Changes to a nanobody against a DUF503 domain-containing protein

The target is a DUF503 domain-containing protein from a Gammaproteobacteria bacterium.

Target sequence: MHAESLQIDFHLPGCRSLKEKRRRLARLRDKFGRVTNMAVCESGQNDLYDRAQWTFLAIASSEKIVQKTIQEVCEWSAHTLDATIVRVHREHIA

Starting nanobody, with both chains numbered sequentially rather than by an antibody scheme: QVQLVESGGGLVQAEGSLRLSCLVSGDASSFDLMGWYRQAPGKQREFVARIILETVIKYADSVRGRFTISKDNSKKTLYLQMGSLQPEDTAVYYCRLGEIGGYWGQGTQVTVSS

Folding the sequences together gives this model.
């Protein structure tokens, strides 16, 4: 069994309300929130309009599957969201 | 304390190559988002390349196809392989860890003569 966590900090340029922040980031939860080998939560900076922190936990029987899953979150987020990635922290769990 | 130390700069003729290195030392909490920036005399600092994890890479249009960013996690070192260098690539090149609230190196001079 292999597991890794991924924490991403986002900056949302021009975002002026929590409602708009949730709208811009809704696709993130829609894309990854029902992946069966992944847990997803908003984990910080909740009170700031133009910042967000999200944490992803991936588990699989193969290290390569876990690493590929983590890389897909970063790649999709970097190219798809109306937000800028400003910090990334990956941590090996198991 | 986190320090970023760039090396590998110098004087090179047009069409030449250089490899820049950036060593991360100290208690960095993460080096999963790193990049290179450059500043030519009289100009603002500009983005060159960024790497997230090992594989999510972005280049400025002006260097795409000529420069390659990479890193070696075991050595805590970020690299920039620069090929087909032109005089307009002349600048101080800076290593960066993170984006907002991150760290900068002191820079390394690259000079491309014609």
């Amino acid at each position: 069994m292999h597991a890794e966590s991924l924490q991403i900090d986002f900056h949302l340029p021009g975002c002026r309300s929590l409602k708009e922040k949730r709208r811009r980031l809704a696709r993130l939860r829609d894309k990854f929130g029902r992946v069966t080998n992944m847990a997803v939560c908003e984990s910080g900076q909740n009170d700031l309009y133009d910042r967000a922190q999200w944490t992803f936990l991936a588990i699989a029987s193969s290290e390569k599957i876990v690493q590929k899953t983590i890389q897909e979150v970063c790649e999709w987020s970097a190219h798809t969201l109306d937000a800028t990635i400003v910090r990334v922290h990956r941590e090996h769990i198991a | 304390q986190v320090q970023l130390v760039e090396s590998g700069g110098g004087l090179v003729q047009a069409e030449g190559s250089l490899r820049l290195s950036c060593l991360v030392s100290g208690d960095a909490s993460s080096f999963d988002l790193m990049g290179w920036y450059r500043q030519a005399p009289g100009k603002q600092r500009e983005f060159v390349a960024r790497i997230i994890l090992e594989t999510v890479i972005k280049y400025a249009d002006s260097v795409r196809g000529r420069f390659t960013i990479s890193k070696d996690n075991s050595k805590k070192t970020l690299y920039l392989q620069m090929g087909s260098l032109q005089p307009e690539d002349t600048a101080v090149y800076y290593c960066r860890l993170g984006e907002i609230g991150g760290y900068w190196g002191q820079g390394t001079q690259v000079t491309v003569s014609s």

All structures and shifts in binding described here are computed, and none has been confirmed by measurement.

The first design puts glutamine in place of Glu99 in the binder's CDR3, and the model estimates that binding is unchanged. Glu99 packs against target Val86, and their backbones share a hydrogen bond. Glutamine keeps the packing and bonds to the backbone of target Ile85 instead, so the charge seems dispensable in this setting. The starting design remains the incumbent.

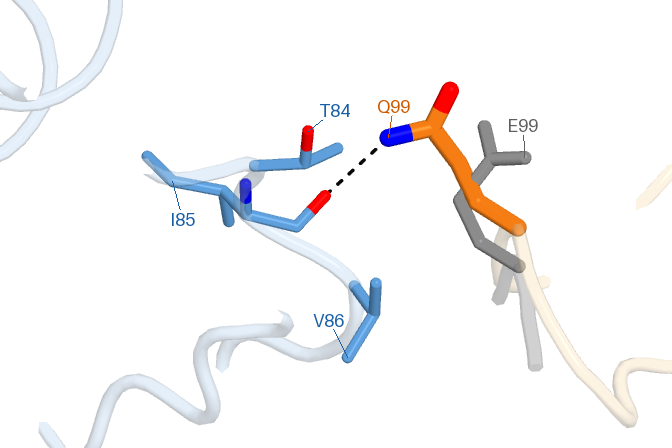
Glutamine in place of Glu99 beside target Thr84, Ile85 and Val86, with the old side chain gray, the new one orange and the target blue. Here and below, any dashes link polar atoms that lie close in one sampled model; some don't hold up in repeat predictions, and the text doesn't count them.

With alanine in place of Gly98, also in CDR3, binding is expected to decrease. The glycine only grazes target Val86, and the variant has no reliable pose to show why an added methyl group should matter. The incumbent stays.

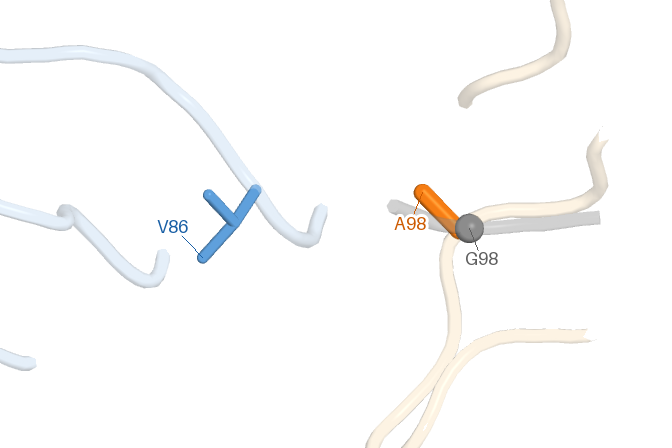
Alanine in place of Gly98, near target Val86.

Phenylalanine in place of Ile52 comes with glutamine in place of Ile100, and modeling suggests a large loss of affinity. Ile52, in CDR2, sits on a hydrophobic patch formed by target Cys74, Ile85 and Val88, while Ile100 in CDR3 rests against target His11, Arg51 and Val86. The variant cannot be placed with confidence. Crowding at 52 or lost nonpolar packing at 100 could be responsible, and neither change is kept.

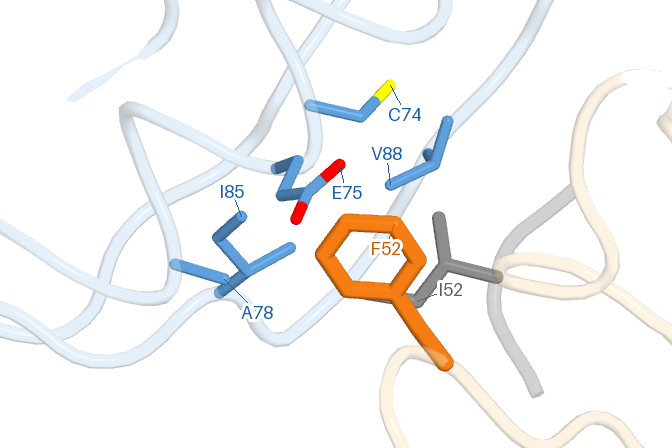
Phenylalanine in place of Ile52, among target Cys74, Ile85 and Val88.

Aspartate in place of Glu99 together with arginine in place of Ile100 is predicted to enhance affinity. Position 99 trades its contacts with target Val86 for a salt bridge to target Arg87. Arg100 gives up the isoleucine's packing and merely brushes that same arginine. The new charge pair is a plausible source of the gain, although the changes are not tested separately. Both go into the new incumbent.

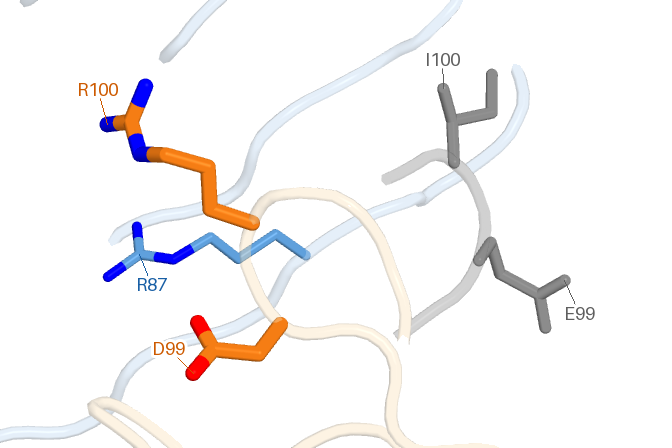
Aspartate in place of Glu99 and arginine in place of Ile100 near target Arg87, with the old binder laid onto the new pose.

With aspartate in place of Ile52 and isoleucine in place of Leu53, the binder is far weaker by the model's reckoning. Ile52 covers the hydrophobic patch, and its CDR2 neighbor Leu53 lies against target Ile70, Gln71 and Cys74 on the helix and Arg90 on the strand. No convincing pose emerges. Burying a carboxylate in that patch is probably costly, though the altered branching at 53 may contribute. The pair is dropped.

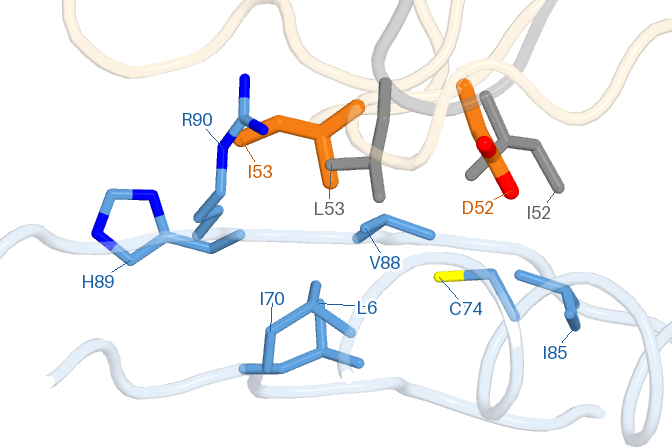
Aspartate in place of Ile52 and isoleucine in place of Leu53, laid onto the earlier pose near target Ile70, Cys74, Ile85 and Val88.

For tryptophan in place of Asp32 and phenylalanine in place of Gly98, the prediction is sharply reduced binding. Asp32, in CDR1, touches target Val88 and hydrogen-bonds to the backbone of target Arg90, while Gly98 skims the target strand from Val86 to Val88. There may be too little room for aromatic rings here, but the variant gives no dependable structure to check. The incumbent stands.

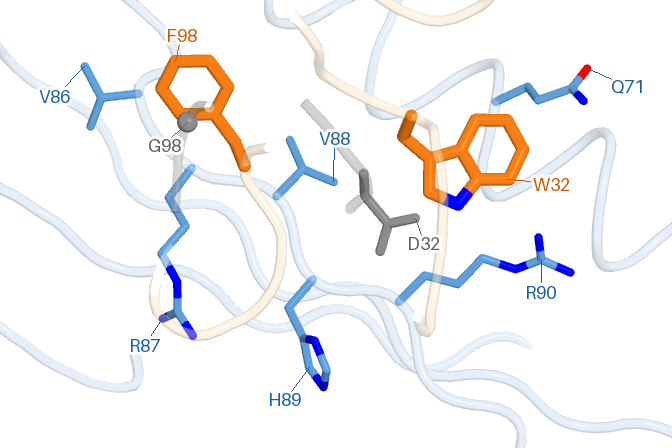
Tryptophan in place of Asp32 and phenylalanine in place of Gly98, along target Val86 to Arg90.

The model estimates that phenylalanine in place of Leu33 diminishes binding. This CDR1 leucine lies across target Ile85, Val86, Arg87 and Val88, and the ring keeps all of these but Val88. Nearby, binder Ser30 loses its hold on target Val88 and His89, and binder Asp32 comes off Val88 too. The larger side chain seems to displace the loop, and leucine is retained.

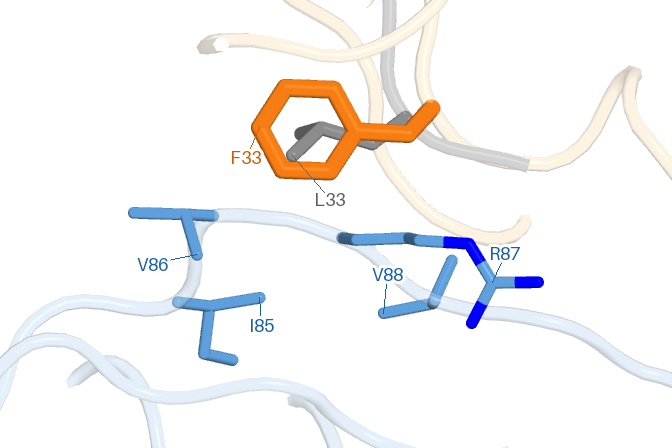
Phenylalanine in place of Leu33, against target Ile85 to Val88.

When alanine in place of Gly98 is tried again, now beside Asp99 and Arg100, binding is expected to fall below the incumbent's. The alanine makes only glancing contact with target Val86 and Arg87. Binder Lys58 gains a hydrogen bond to the backbone of target Ala78, but binder Ser30 lets go of target Val88 and His89. The methyl apparently shifts the binder while adding little packing, and the design is set aside.

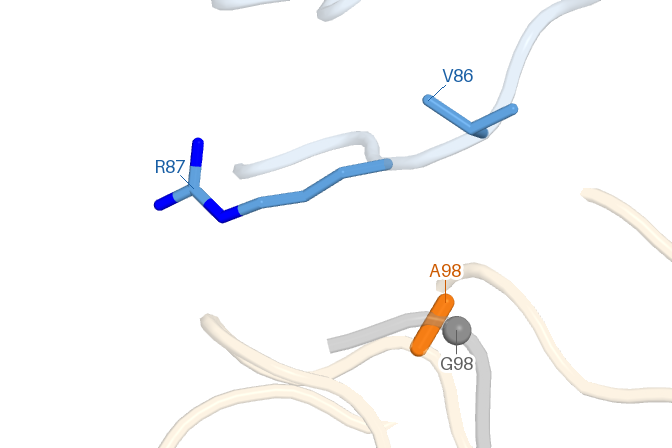
Alanine in place of Gly98, near target Val86 and Arg87.

The next design has asparagine in place of Asp32, alanine in place of Gly98 and aspartate in place of Gly102, and modeling suggests a large gain in affinity. Ala98 now packs against target Arg87 and forms a backbone-to-backbone hydrogen bond with target Val88. On either side, binder Arg96 bonds to the backbone of target Val86, and the backbone of binder Asp99 bonds to target Arg87. Asn32 stays on target Val88 and packs against Arg90 instead of bonding to its backbone, while Asp102 in CDR3 has no lasting contact. Binder Lys58 again reaches target Ala78, but the Ser30 contacts and a salt bridge from binder Glu54 to target Arg90 are lost.

CDR3 appears to have settled more closely along the target strand. Since alanine alone is unfavorable on the same background, the gain must involve one or both of its companions. All three changes pass into the new incumbent.

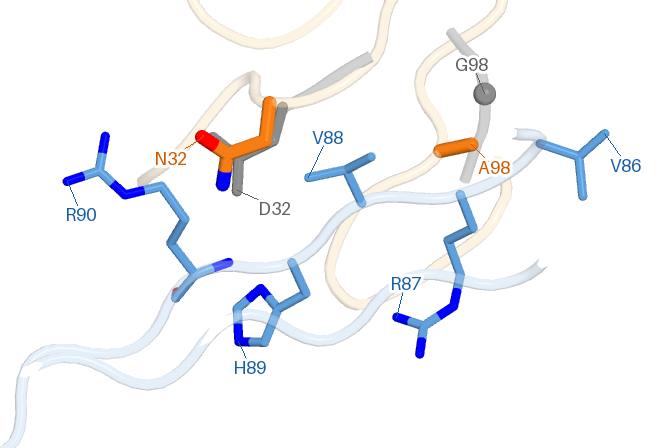
Asparagine in place of Asp32 and alanine in place of Gly98, along target Val86 to Arg90.

Glutamine in place of Lys58, in CDR2, is computed to be an affinity-enhancing change. The lysine's hydrogen bond to the backbone of target Ala78 gives way to a faint touch, and binder Leu53 picks up packing against target Val88. The lysine's bond may not have repaid the cost of desolvating its charge, but the contacts do not settle this. The design becomes the incumbent.

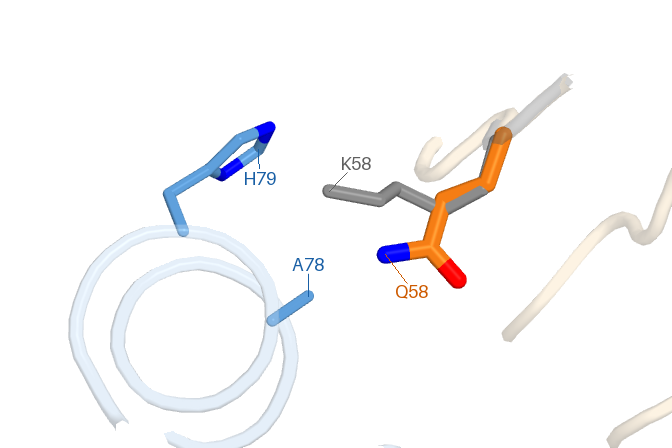
Glutamine in place of Lys58, beside target Ala78 and His79.

By the model's reckoning, histidine in place of Arg96 makes a weaker binder. The CDR3 arginine hydrogen-bonds to the backbone of target Val86, whereas histidine scarcely reaches that residue. It is probably too short to supply the bond, and arginine stays.

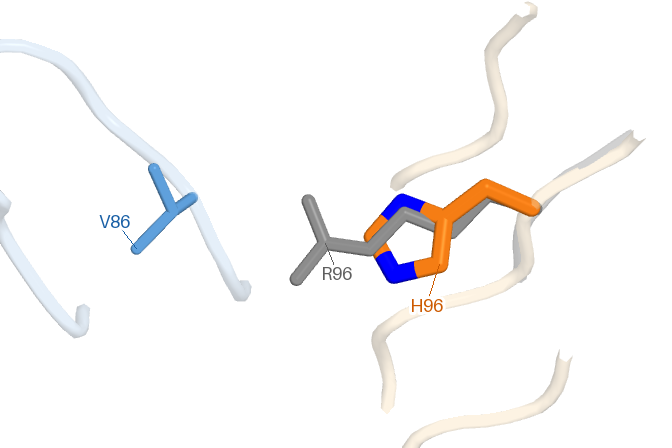
Histidine in place of Arg96, near target Val86.

For arginine in place of Leu33, the prediction is much weaker binding. Leucine spans target Ile85 to Val88, and the variant finds no trustworthy pose. A long, positive side chain would seem ill suited to a largely nonpolar stretch that already carries target Arg87. The change is discarded.

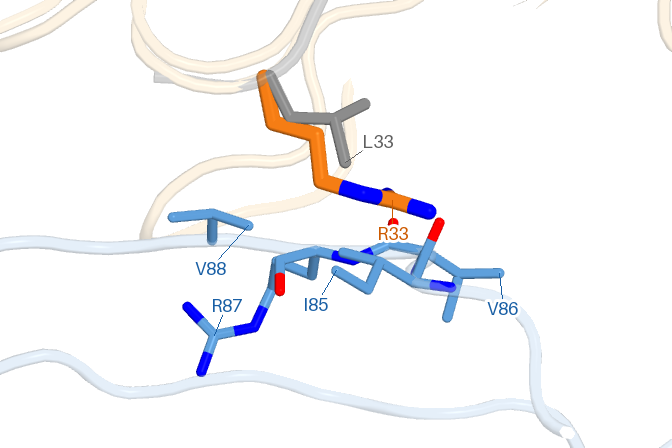
Arginine in place of Leu33, laid onto the earlier pose beside target Ile85 to Val88.

With aspartate in place of Ser30, isoleucine in place of Leu33 and glycine in place of Ala98, the model estimates greatly diminished binding. Position 30 moves its marginal contact from target His89 to Arg90, and Ile33 meets the same residues as leucine. Gly98 keeps the backbone bond to target Val88 but loses the packing against Arg87, and binder Ile52 slips off Val88. Looser packing may contribute, though these modest differences hardly explain so large a drop. The incumbent holds.

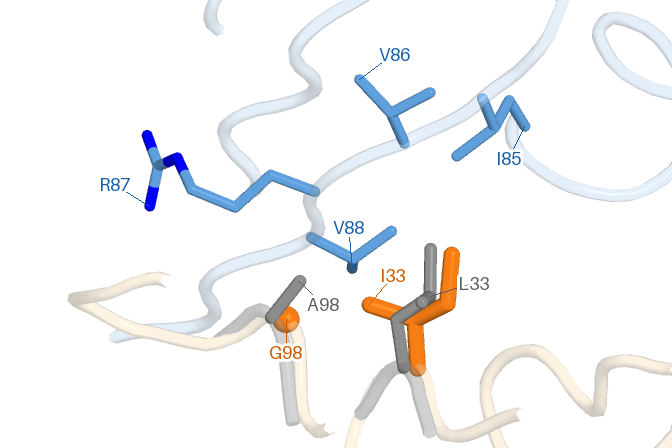
Isoleucine in place of Leu33 and glycine in place of Ala98, along target Ile85 to Val88.

Given lysine in place of Ser30, alanine in place of Leu33 and proline in place of Asp99, binding is expected to fall steeply. In the incumbent, Ser30 is peripheral, Leu33 covers the strand, and Asp99 hydrogen-bonds to target His89 and, through its own backbone, to target Arg87. The variant has no reliable pose, but alanine would remove most of the leucine's surface, and proline has no backbone NH to donate. None of these is kept.

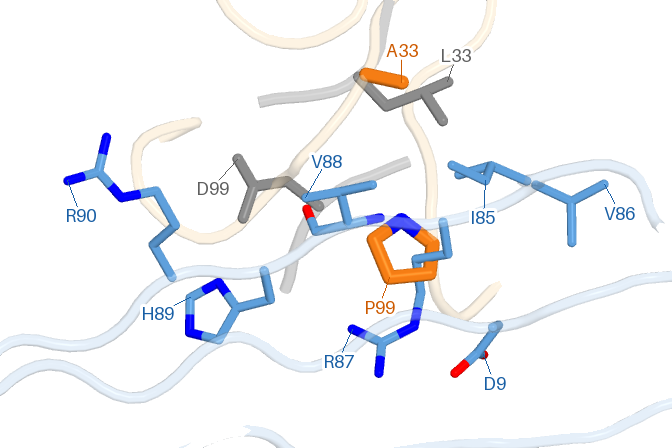
Alanine in place of Leu33 and proline in place of Asp99, laid onto the earlier pose along target Ile85 to Arg90.

Modeling suggests that with leucine in place of Ser30, tyrosine in place of Leu33 and proline in place of Ile52, the binder loses much of its affinity. Leu33 and Ile52 both bear on target Ile85 and Val88. Tyrosine may be too bulky there and proline may distort CDR2, although the complex is too uncertain to show either. The incumbent is unchanged.

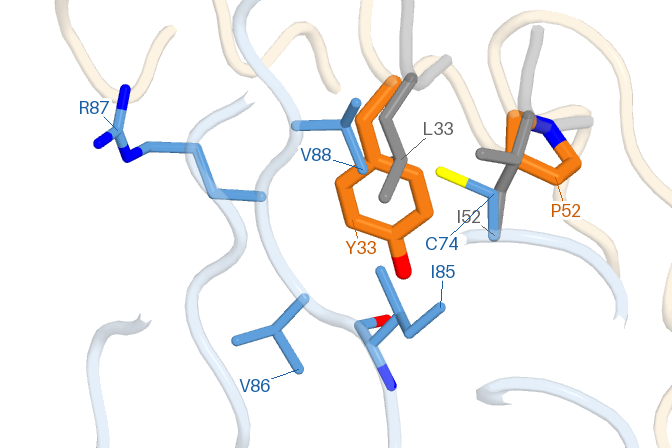
Tyrosine in place of Leu33 and proline in place of Ile52, laid onto the earlier pose near target Cys74 and Ile85 to Val88.

Lysine in place of Gln58, glycine in place of Ala98 and glutamate in place of Asp99 are together predicted to reduce affinity severely. Hydrogen bonding actually grows: Lys58 regains the backbone of target Ala78, Glu99 keeps the aspartate's partners, and binder Arg100 bonds to target His89. However, position 98 no longer packs against target Arg87, binder Arg96 comes close to that like charge, and binder Ile52 and Leu53 leave target Val88. Repulsion and lost packing may outweigh the added bonds, and the design is dropped.

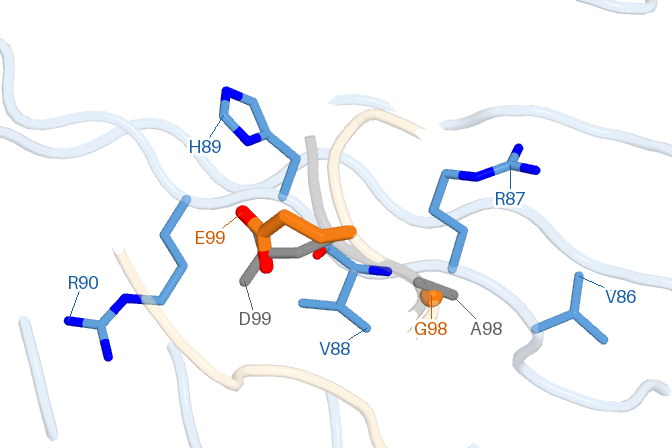
Glycine in place of Ala98 and glutamate in place of Asp99, along target Val86 to Arg90.

Alanine in place of Ile57 gives, by the model's reckoning, as good a binder as the incumbent. Neither side chain at this CDR2 position engages the target steadily. Binder Ile52 and Leu53 lose target Val88, while Leu53 gains target Gln71 and binder Gln58 bonds to the backbone of target Ala78. These shifts seem to balance, and the incumbent keeps Ile57.

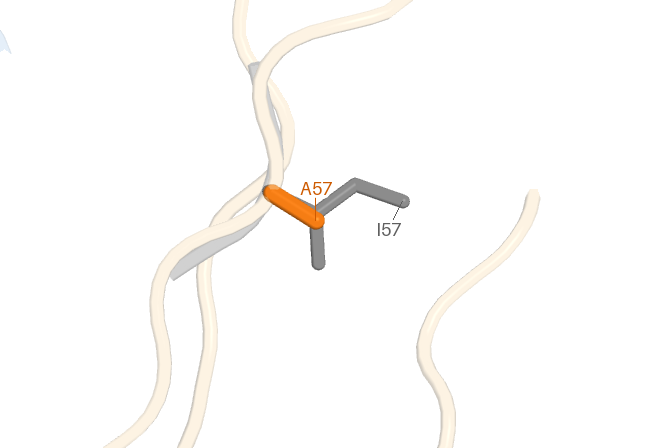
Alanine in place of Ile57, with no target residue close enough to draw.

For phenylalanine in place of Leu33, arginine in place of Gln58 and glutamine in place of Arg100, the prediction is far weaker binding. Phe33 still covers target Ile85 to Val88, Arg58 rests on target Ala78, and Gln100 keeps target His89 while its backbone bonds to Arg87. Binder Val56 gains target Cys74, and binder Asn32 loses target Arg90. The contacts do not account for the loss, though the phenylalanine and a positive charge at 58 both echo earlier, less favorable designs. The changes are not adopted.

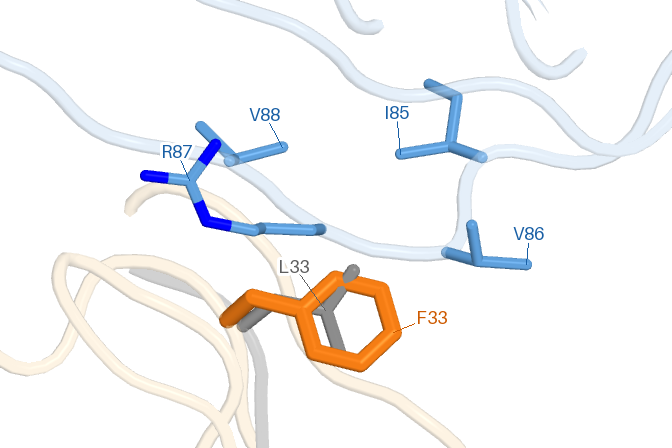
Phenylalanine in place of Leu33, beside target Ile85 to Val88.

The model estimates that aspartate in place of Ala98 with serine in place of Arg100 greatly diminishes binding. Asp98 still contacts target Arg87 and Val88, but its bond to Val88 no longer joins backbone to backbone, and Ser100 loses target His89. Binder Asn32 comes off target Val88 and Arg90, and binder Asp99 loses its backbone bond to target Arg87. The grip on the strand seems to loosen, and new helix contacts from binder Val56 and Gln58 do not compensate. The incumbent stays.

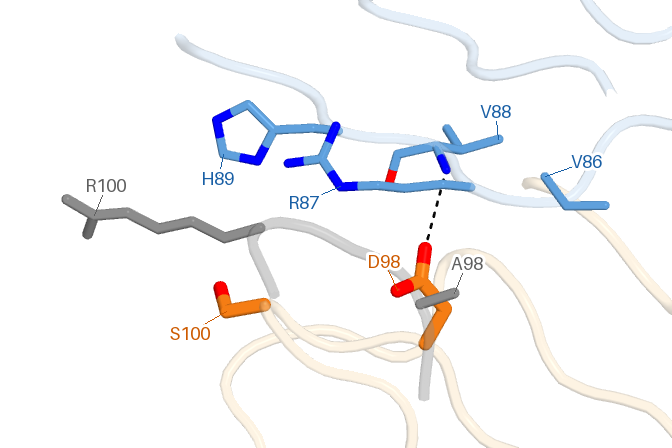
Aspartate in place of Ala98 and serine in place of Arg100, along target Val86 to His89.

The best design overall is the one that introduces Gln58, which also carries Asn32, Ala98, Asp99, Arg100 and Asp102. It is predicted to bind far better than the starting nanobody, and its interface is modeled with confidence.

Final sequence: QVQLVESGGGLVQAEGSLRLSCLVSGDASSFNLMGWYRQAPGKQREFVARIILETVIQYADSVRGRFTISKDNSKKTLYLQMGSLQPEDTAVYYCRLADRGDYWGQGTQVTVSS

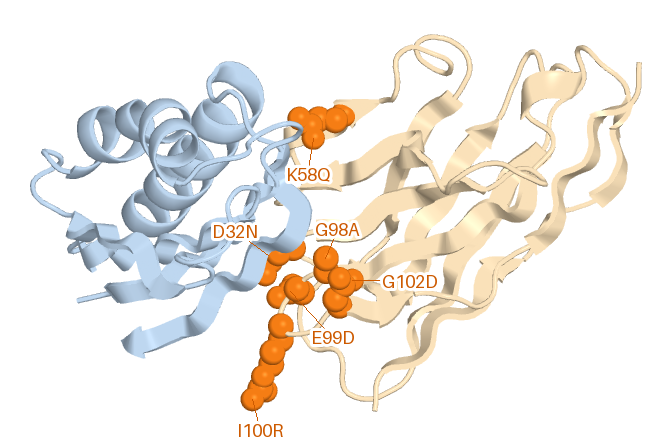
The whole final complex, with the target pale blue, the binder pale orange and the side chains that differ from the start as orange spheres.

The predictions favor a binder that follows the target strand from Ile85 to Arg90 and covers the adjoining helix around Cys74. Medium-sized aliphatic side chains supply the core packing, with binder Leu33 on the strand and Ile52 and Leu53 between strand and helix. At the edges, binder Asn32 rests on target Val88 and Arg90, and binder Thr55 and Val56 meet target Glu75. Neutral glutamine is preferred to lysine at binder position 58.

In CDR3, the predictions favor a long hydrogen-bond donor at 96 to reach the backbone of target Val86, a small alanine at 98 whose backbone pairs with target Val88, and Asp99 and Arg100 by target Arg87 and His89. This arrangement depends on context, since Ala98 is favored only in the company of Asn32 and Asp102.

The clearest things to avoid are phenylalanine or arginine at binder position 33 and histidine at 96. Aromatic, charged or proline residues at 52, and bulky or acidic ones at 98, also look unfavorable, though they appear only alongside other changes. Extra hydrogen bonds at the rim do not appear to make up for a poorer fit along the strand.